# Designing a minibinder against a Flavobacterium DKNYY family protein

Target sequence: MKKLLSLFTFIVLCSCSEDYYENTDGYYQPSSYINPPVWIQGTWKDDKDRIIEFTEDELYYGYPLLPYKSVSSEILDYERYYQTEYNEYRDANVQEAELIDYYSIKYNAVNAPSKKFRFIKLSETKIESTDLMPGIYIRQNY

Starting binder: DEILLLKIFIEMSKKEPNKEVQQFAEYVFGGPNPSEAEKKMLRIAKIKDKDEKIKKLEEELKKAEAQ

The predicted pose of the binder on its target:
């Protein structure tokens, strides 16, 4: 009994690959909206314990004691609501800008307010956010 | 938890610029279809007078604590 349960659990957990082609029947969303530069990738925390985390294709952010949000999840919440309620099909508007020691993202889904993050690299371990979540953020786990 | 959230909201209203309080409210209550209660909180967050904003948040906290 224990061996059979362990085997089934392992099989279920091991078959977790994303099936893009099976989800293209009008429900597929883009795999990524943004491509943060390598220098900003990682986890950053300010003096209020707010978190900003960049991956190769996402920005996560949040306040202490609350669930995190991401650029993708916010866009998808609006798109799913308006697709269900009003049958509206519009691509998200996402604008990235990358310069030396600078990265910004401006984004919105249809009928959503525009949101903007803007970051300035102060050092290898310190960035400043000037728009959303403003403040000085320190790199974690370096 | 509504009570914890209101306490955070009040503390931020005392200490932080109004813009940051508004950003927090949009984070918590924003979305494509906010409830009437969430719309109220978003409106309170836009109040520029800190004393008025805190007073209204304390009224909501008292209501939540009475349940």
């Amino acid at each position: 009994m224990k061996k059979l349960l362990s085997l089934f659990t392992f099989i279920v957990l091991c078959s977790c690959s994303e099936d893009y082609y099976e989800n293209t029947d009008g429900y597929y969303q883009p795999s990524s909206y943004i491509n943060p530069p390598v220098w900003i990738q990682g986890t950053w925390k300010d003096d209020k314990d707010r978190i900003i985390e960049f991956t190769e294709d996402e920005l996560y952010y949040g306040y202490p004691l609350l669930p995190y949000k991401s650029v993708s999840s916010e866009i998808l919440d609006y798109e799913r609501y308006y697709q269900t309620e009003y049958n509206e099909y519009r691509d998200a508007n996402v604008q990235e800008a990358e310069l030396i020691d600078y990265y910004s993202i401006k984004y919105n889904a249809v009928n959503a307010p525009s949101k903007k993050f803007r970051f300035i690299k102060l050092s290898e371990t310190k960035i400043e956010s000037t728009d959303l979540m403003p403040g000085i953020y320190i790199r974690q786990n370096y | 938890d509504e009570i914890l959230l209101l306490k955070i909201f009040i503390e931020m209203s005392k200490k932080e610029p109004n813009k940051e309080v508004q950003q927090f409210a949009e984070y918590v209550f924003g979305g494509p279809n906010p409830s009437e209660a969430e719309k109220k909180m978003l409106r309170i967050a836009k109040i520029k007078d800190k004393d008025e904003k805190i007073k209204k948040l304390e009224e909501e906290l008292k209501k939540a604590e009475a349940q």

All the structures and binding effects here came from computation rather than measurement.

## Trial 1: F24W+N33M

For the binder carrying F24W+N33M, predicted association with the target was disfavored relative to the starting design. F24, in the binder's second helix, had rested against target Y63 and L66, while the bulkier tryptophan kept only Y63. In the following loop, methionine gave up N33's contact with target Y81. Binder L5 also left target L66, and binder G31 lost its backbone hydrogen bond to target Y78.

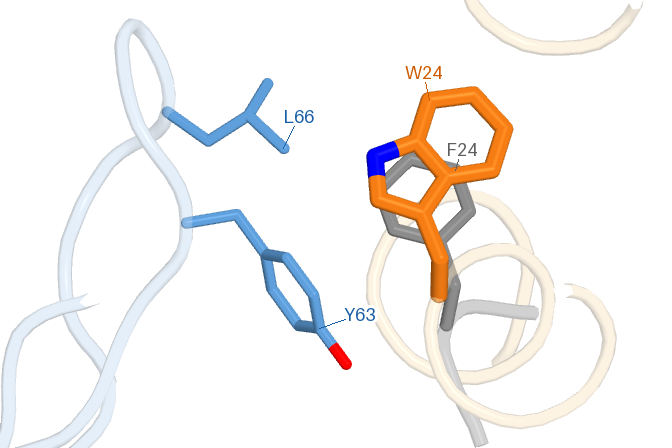
F24W beside target Y63 and L66, with the old side chain in gray, the new one in orange and target residues in blue. Dashes in these pictures mark polar contacts in a single prediction; the discussion ignores those that don't recur across predictions.

## Trial 2: E16M+E20T

The binder was altered by E16M+E20T. Its predicted grip loosened greatly, and no reliable bound arrangement emerged. Loop residue E16 had formed a salt bridge with target K48, while E20 in helix 2 had paired with target K48 and R50 and leaned on P134. Two neutral replacements probably left this positive patch without a partner.

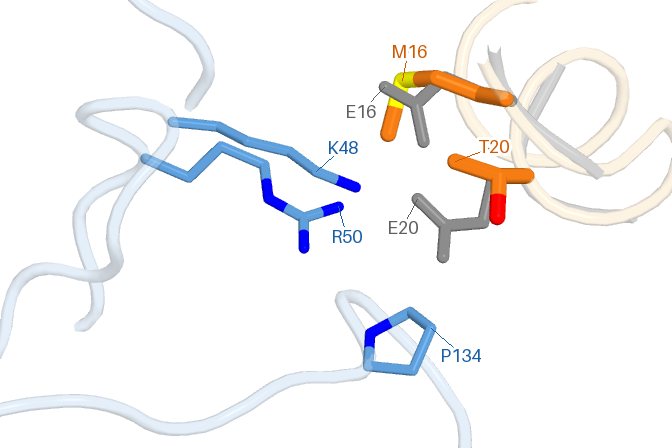
E16M+E20T laid onto the earlier design's pose, near target K48, R50 and P134.

## Trial 3: E20D+F24W

On its own, the E20D+F24W variant might well bind as tightly as the starting design, according to the prediction. Aspartate kept the negative charge but, being one carbon shorter, lost the salt bridges and only grazed target K48 and P134. Binder W24 and L5 again lost touch with target L66. The contacts did not explain why these losses were tolerated, and the starting design stayed in place.

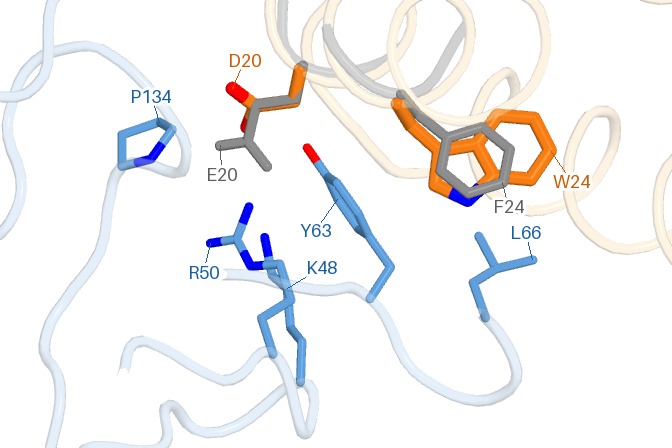
E20D+F24W with target K48, R50, Y63, L66 and P134.

## Trial 4: E26L+P32A

Computed for E26L+P32A: much weaker binding, with the binder shifted on the target. E26 in helix 2 had only brushed target K69, whereas leucine lay against target P113 and hydrogen-bonded through its backbone to K115. Alanine kept the contacts of loop residue P32 with target Y78 and Y81.

Binder K19 and Q23 found new contacts around target T130 to L132, but binder Q23, Y27 and G31 lost their hydrogen bonds to target M133, Y61 and Y78, respectively. The new arrangement seemed a poor trade.

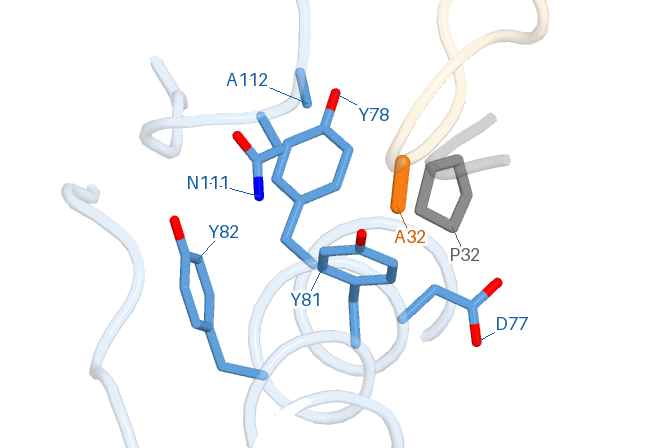
P32A among target residues including D77, Y78, Y81 and Y82.

## Trial 5: E20L+P32W

The E20L+P32W variant's predicted affinity sank far below that of the starting design, with no dependable placement on the target. Leucine could not supply E20's charge to target K48 and R50. Tryptophan put a large, rotatable ring system where compact proline had met target Y78 and Y81. Either could have been responsible.

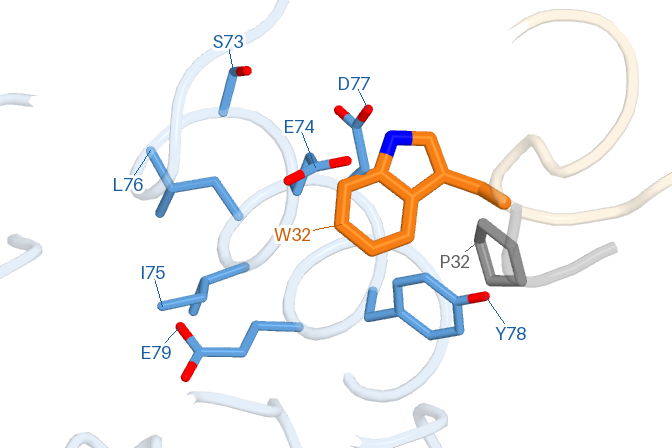
P32W laid onto the earlier design's pose, near target E74, D77 and Y78.

## Trial 6: L5M+P32A

Here was the deal with L5M+P32A: it was predicted to bind far worse, and its position on the target was uncertain. L5 in helix 1 had touched target L66, and methionine offered a more flexible hydrophobic chain there. Alanine lacked the ring with which P32 restricted the backbone, so it may have loosened the loop facing target Y78 and Y81.

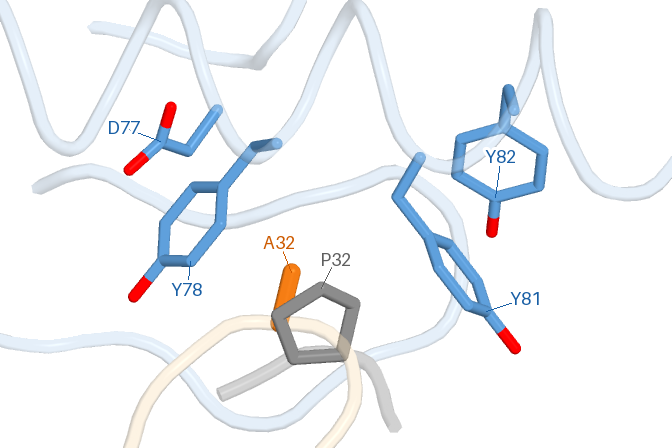
P32A beside target D77, Y78, Y81 and Y82.

## Trial 7: Y27I+P32E

With Y27I+P32E, computed association was strongly disfavored relative to the starting design, and no trustworthy complex formed. Y27 in helix 2 had nestled among target Y61, G62, Y63, L66 and K69. It had hydrogen-bonded to the backbones of target Y61 and P67, and through its own backbone to K69. Isoleucine had neither the flat ring nor the hydroxyl, while glutamate at 32 brought charge to a spot facing aromatic rings.

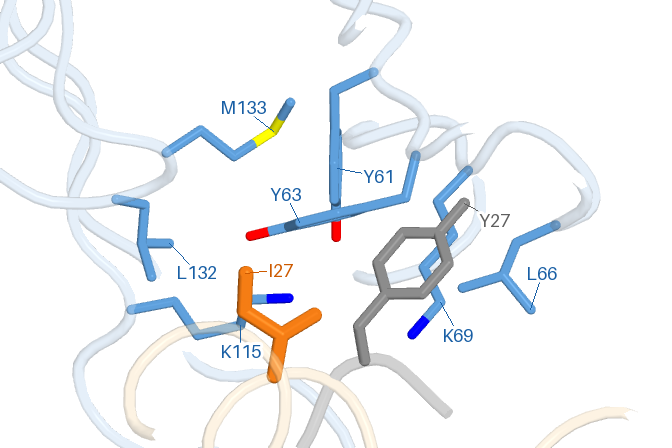
Y27I among target residues including Y61, Y63, L66 and K69.

## Trial 8: P32I+N33M

The P32I+N33M replacements greatly loosened the predicted grip, leaving the binding geometry unresolved. Binder P32 had sat against target Y78 and Y81, and N33 against Y81. Both new side chains were hydrophobic, which suggested that this aromatic surface needed a particular loop shape more than extra nonpolar bulk.

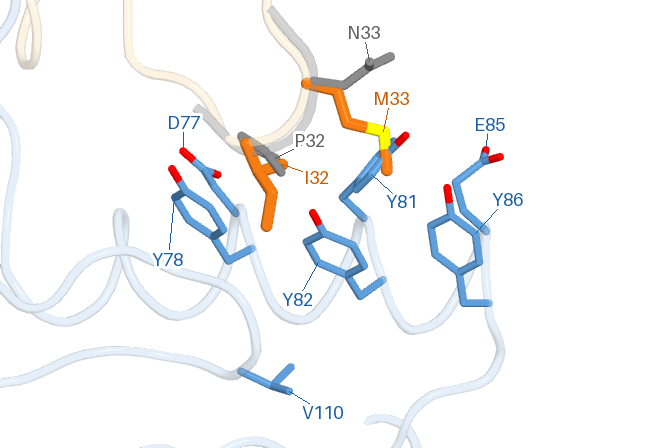
P32I+N33M laid onto the earlier design's pose, near target Y78, Y81 and Y82.

## Trial 9: Q22E+V28A

By the prediction, the Q22E+V28A variant might well bind more tightly than the starting design. Both positions lay in helix 2. Residue 22 had no lasting target contact before or after, and alanine dropped V28's faint touch on target L66.

The gains came elsewhere: binder I8 met target L66, M12 met target Y63, and E16 settled against target K48, although Y27 lost its hydrogen bond to target Y61. The smaller, helix-friendly alanine may have let helix 1 sit closer, but neither replacement was tested alone. This became the best design so far, and both were carried forward.

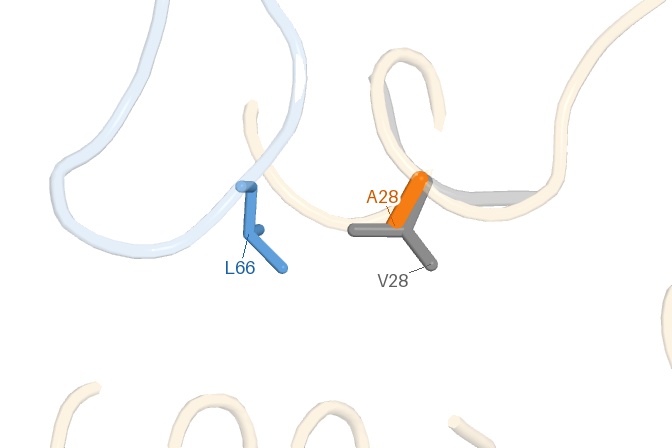
V28A beside target L66.

## Trial 10: E20L+Y27Q

The calculation for E20L+Y27Q gave much weaker binding than for the best design so far, and no convincing bound position. Leucine removed the charge facing target K48 and R50. Glutamine could still make hydrogen bonds, but probably could not match Y27's broad contact with target Y61, G62, Y63 and L66.

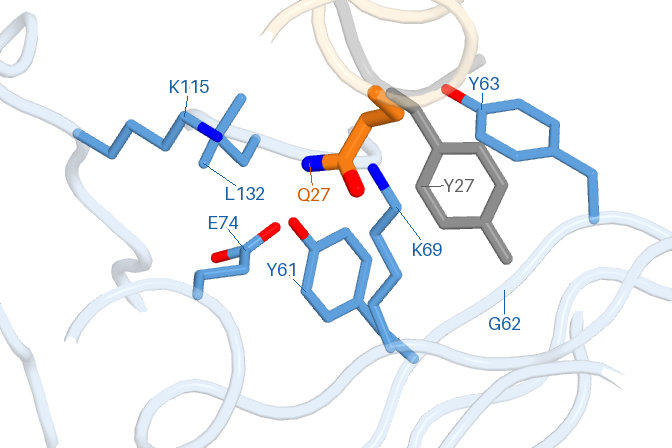
Y27Q laid onto the earlier design's pose, near target Y61, G62, Y63 and K69.

## Trial 11: P32W+N33W

The P32W+N33W variant's modelled affinity fell far below that of the best design so far, and the binder moved. P32 had been touching target D77, Y78 and Y81. W32 kept Y78, reached target Y107, A109, A112 and K115, and hydrogen-bonded to the backbone of E74. W33 extended from target Y81 to Y78 and Y82.

Binder Q23 and F24 also gained contacts, but E20 lost target R50 and P134, and E16 no longer nestled against target K48. Accommodating two large rings probably pulled the binder out of register at the charged patch.

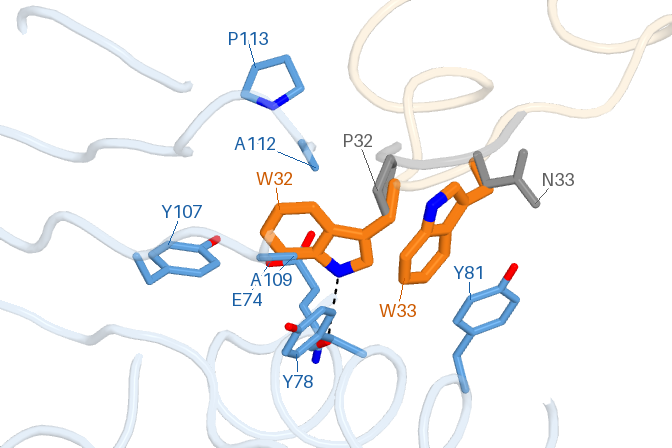
P32W+N33W near target E74, Y78, Y81 and Y107, with the old binder laid onto the new pose.

## Trial 12: D1S+L5P

The story with D1S+L5P was that it was predicted to bind better than the best design so far. Position 1 made no stable target contact as either residue. Proline preserved L5's contact with target L66, and binder L4 now joined it there.

Proline usually disrupts helices but is better tolerated near their start, where it may have repositioned L4. A contribution from serine could not be excluded. Both replacements were carried forward in the new best design so far.

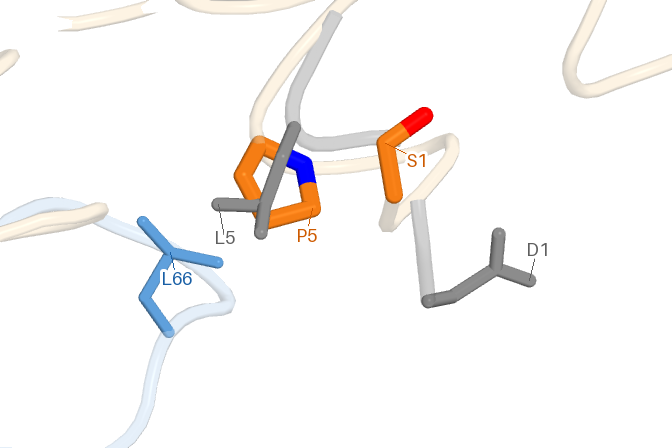
D1S+L5P, with target L66.

## Trial 13: E20D+Y27Q

For the binder carrying E20D+Y27Q, predicted association was heavily disfavored relative to the best design so far, with no credible docking. Aspartate shortened the reach toward target K48 and R50, and glutamine removed the ring lying against target Y61 and Y63. Since E20D had been tolerated in trial 3, Y27Q was the likelier cause, though the background differed.

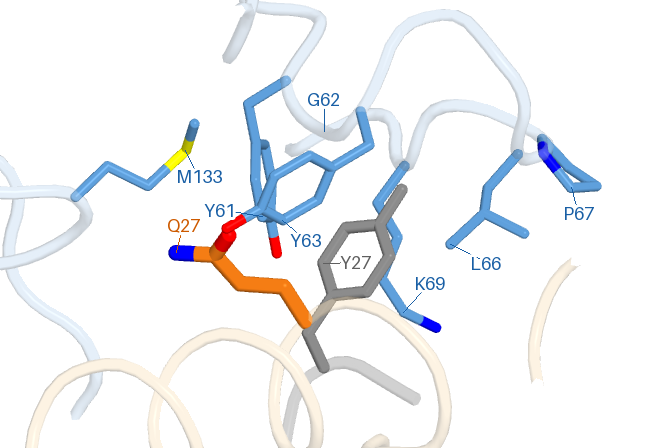
Y27Q among target residues including Y61, Y63, L66 and P67.

## Trial 14: L4M+P5F

The binder was given L4M+P5F, and its computed hold became much looser than that of the best design so far. Binder L4 had covered target L65 and L66, but methionine kept only L66. Phenylalanine touched target L66 just as proline had. Branched leucine and compact proline may have fitted this hydrophobic ridge better, though the small contact change did not fully explain so large a drop.

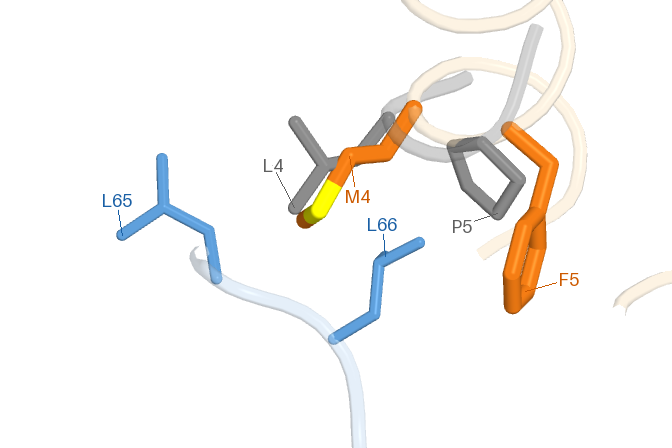
L4M+P5F beside target L65 and L66.

## Trial 15: E22Q+E65K

The prediction was that E22Q+E65K might well bind as tightly as the best design so far, which was retained. Neither binder position, 22 in helix 2 or 65 in helix 4, had a persistent target contact before or after. Restoring glutamine without an evident cost hinted that V28A had mattered more in trial 9, although E65K could have masked an effect.

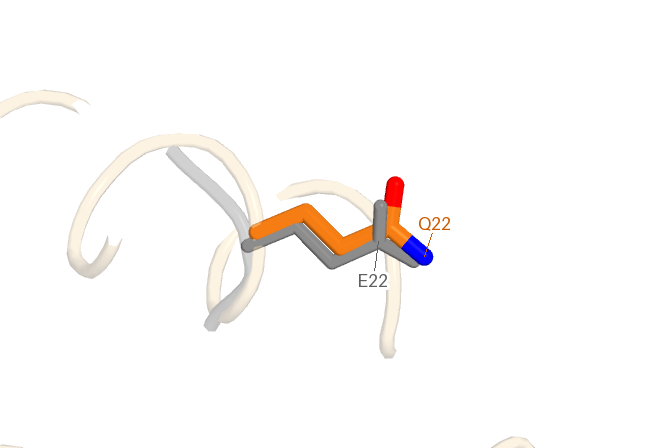
E22Q, with no target residue close enough to be drawn.

## Trial 16: E16D+E20R

Computed for E16D+E20R: far weaker binding than the best design so far, and a displaced binder. The shorter D16 lost target K48. R20 still touched target P134, but placed a positive charge near K48 in place of E20's salt bridges, probably causing repulsion. Binder Q23 also lost its hydrogen bond to target M133, and G31 and P32 came away from target Y78.

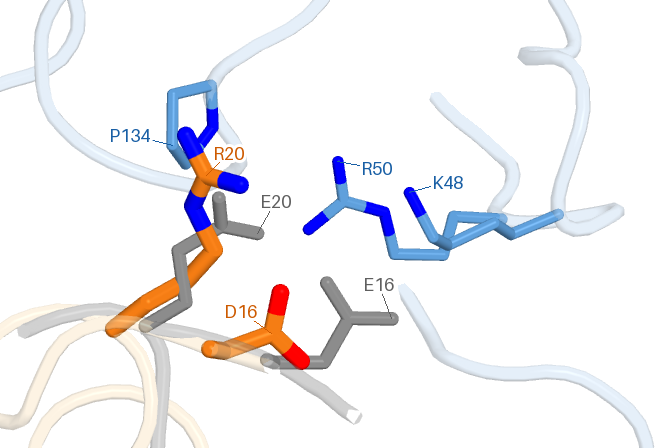
E16D+E20R with target K48, R50 and P134.

## Trial 17: Q23L+E26Q

The Q23L+E26Q variant's expected affinity dropped far below that of the best design so far. Q23 in helix 2 had hydrogen-bonded to the backbones of target D131 and M133 while resting on L132. Leucine, with no amide, touched target P134 instead. E26 had skimmed target K69, Y78 and K115, and glutamine skimmed only K69.

Binder E16 and E20 also lost their salt bridges to target K48, and G31 its hydrogen bond to target Y78. Q23's amide may have helped align the helix, though losing E26's charge could also have mattered.

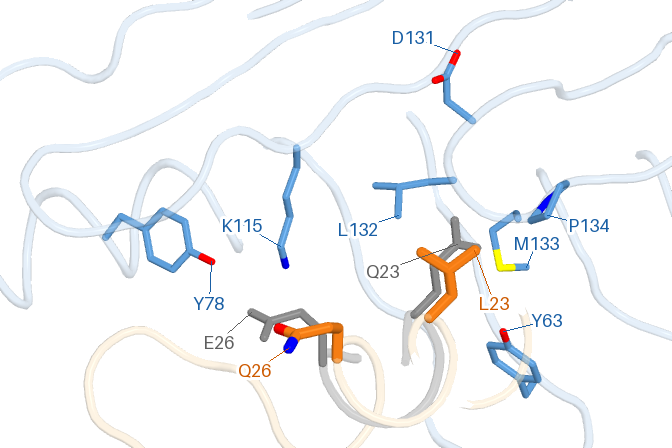
Q23L+E26Q among target residues including K115, D131, L132, M133 and P134.

## The final design

The overall best was the design from trial 12, carrying D1S+L5P+Q22E+V28A. It was predicted to bind far better than the starting design, with a confidently modelled interface.

Final binder: SEILPLKIFIEMSKKEPNKEVEQFAEYAFGGPNPSEAEKKMLRIAKIKDKDEKIKKLEEELKKAEAQ

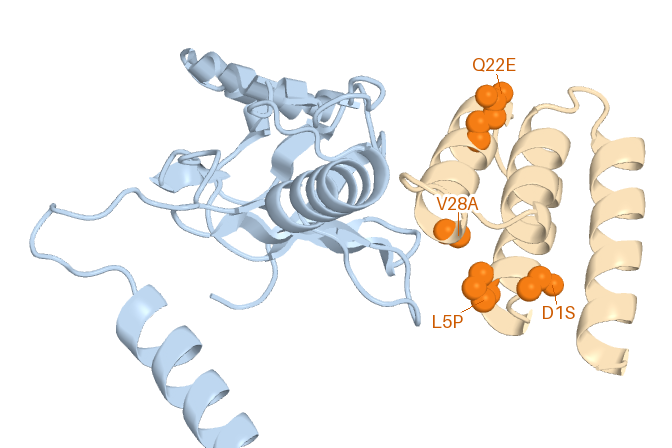
The final complex, with the target in pale blue, the binder in pale orange and the side chains changed by D1S+L5P+Q22E+V28A as orange spheres.

## What this target wants from a binder

The predictions favored hydrophobic cover over target Y63, L65 and L66, supplied by binder L4, P5, I8, M12 and F24. Beside these, they favored tyrosine at binder position 27, with its ring against the target and its hydroxyl available to the target's backbone. A small alanine at 28 accompanied the added helix 1 contacts.

Target K48 and R50 were best served by glutamates at binder positions 16 and 20, although aspartate at 20 was tolerated once. The target backbone at D131 and M133 suited the amide of binder Q23. Target Y78 and Y81 suited the binder's G31, P32 and N33 loop, and every variant that replaced P32 was predicted to bind far worse.

Because all replacements came in pairs, these preferences remained inferences. The predictions argued against neutral or positive residues at 20, against giving up Y27's ring or Q23's amide, and against enlarging the loop residues at 32 and 33, where added contacts came with losses elsewhere.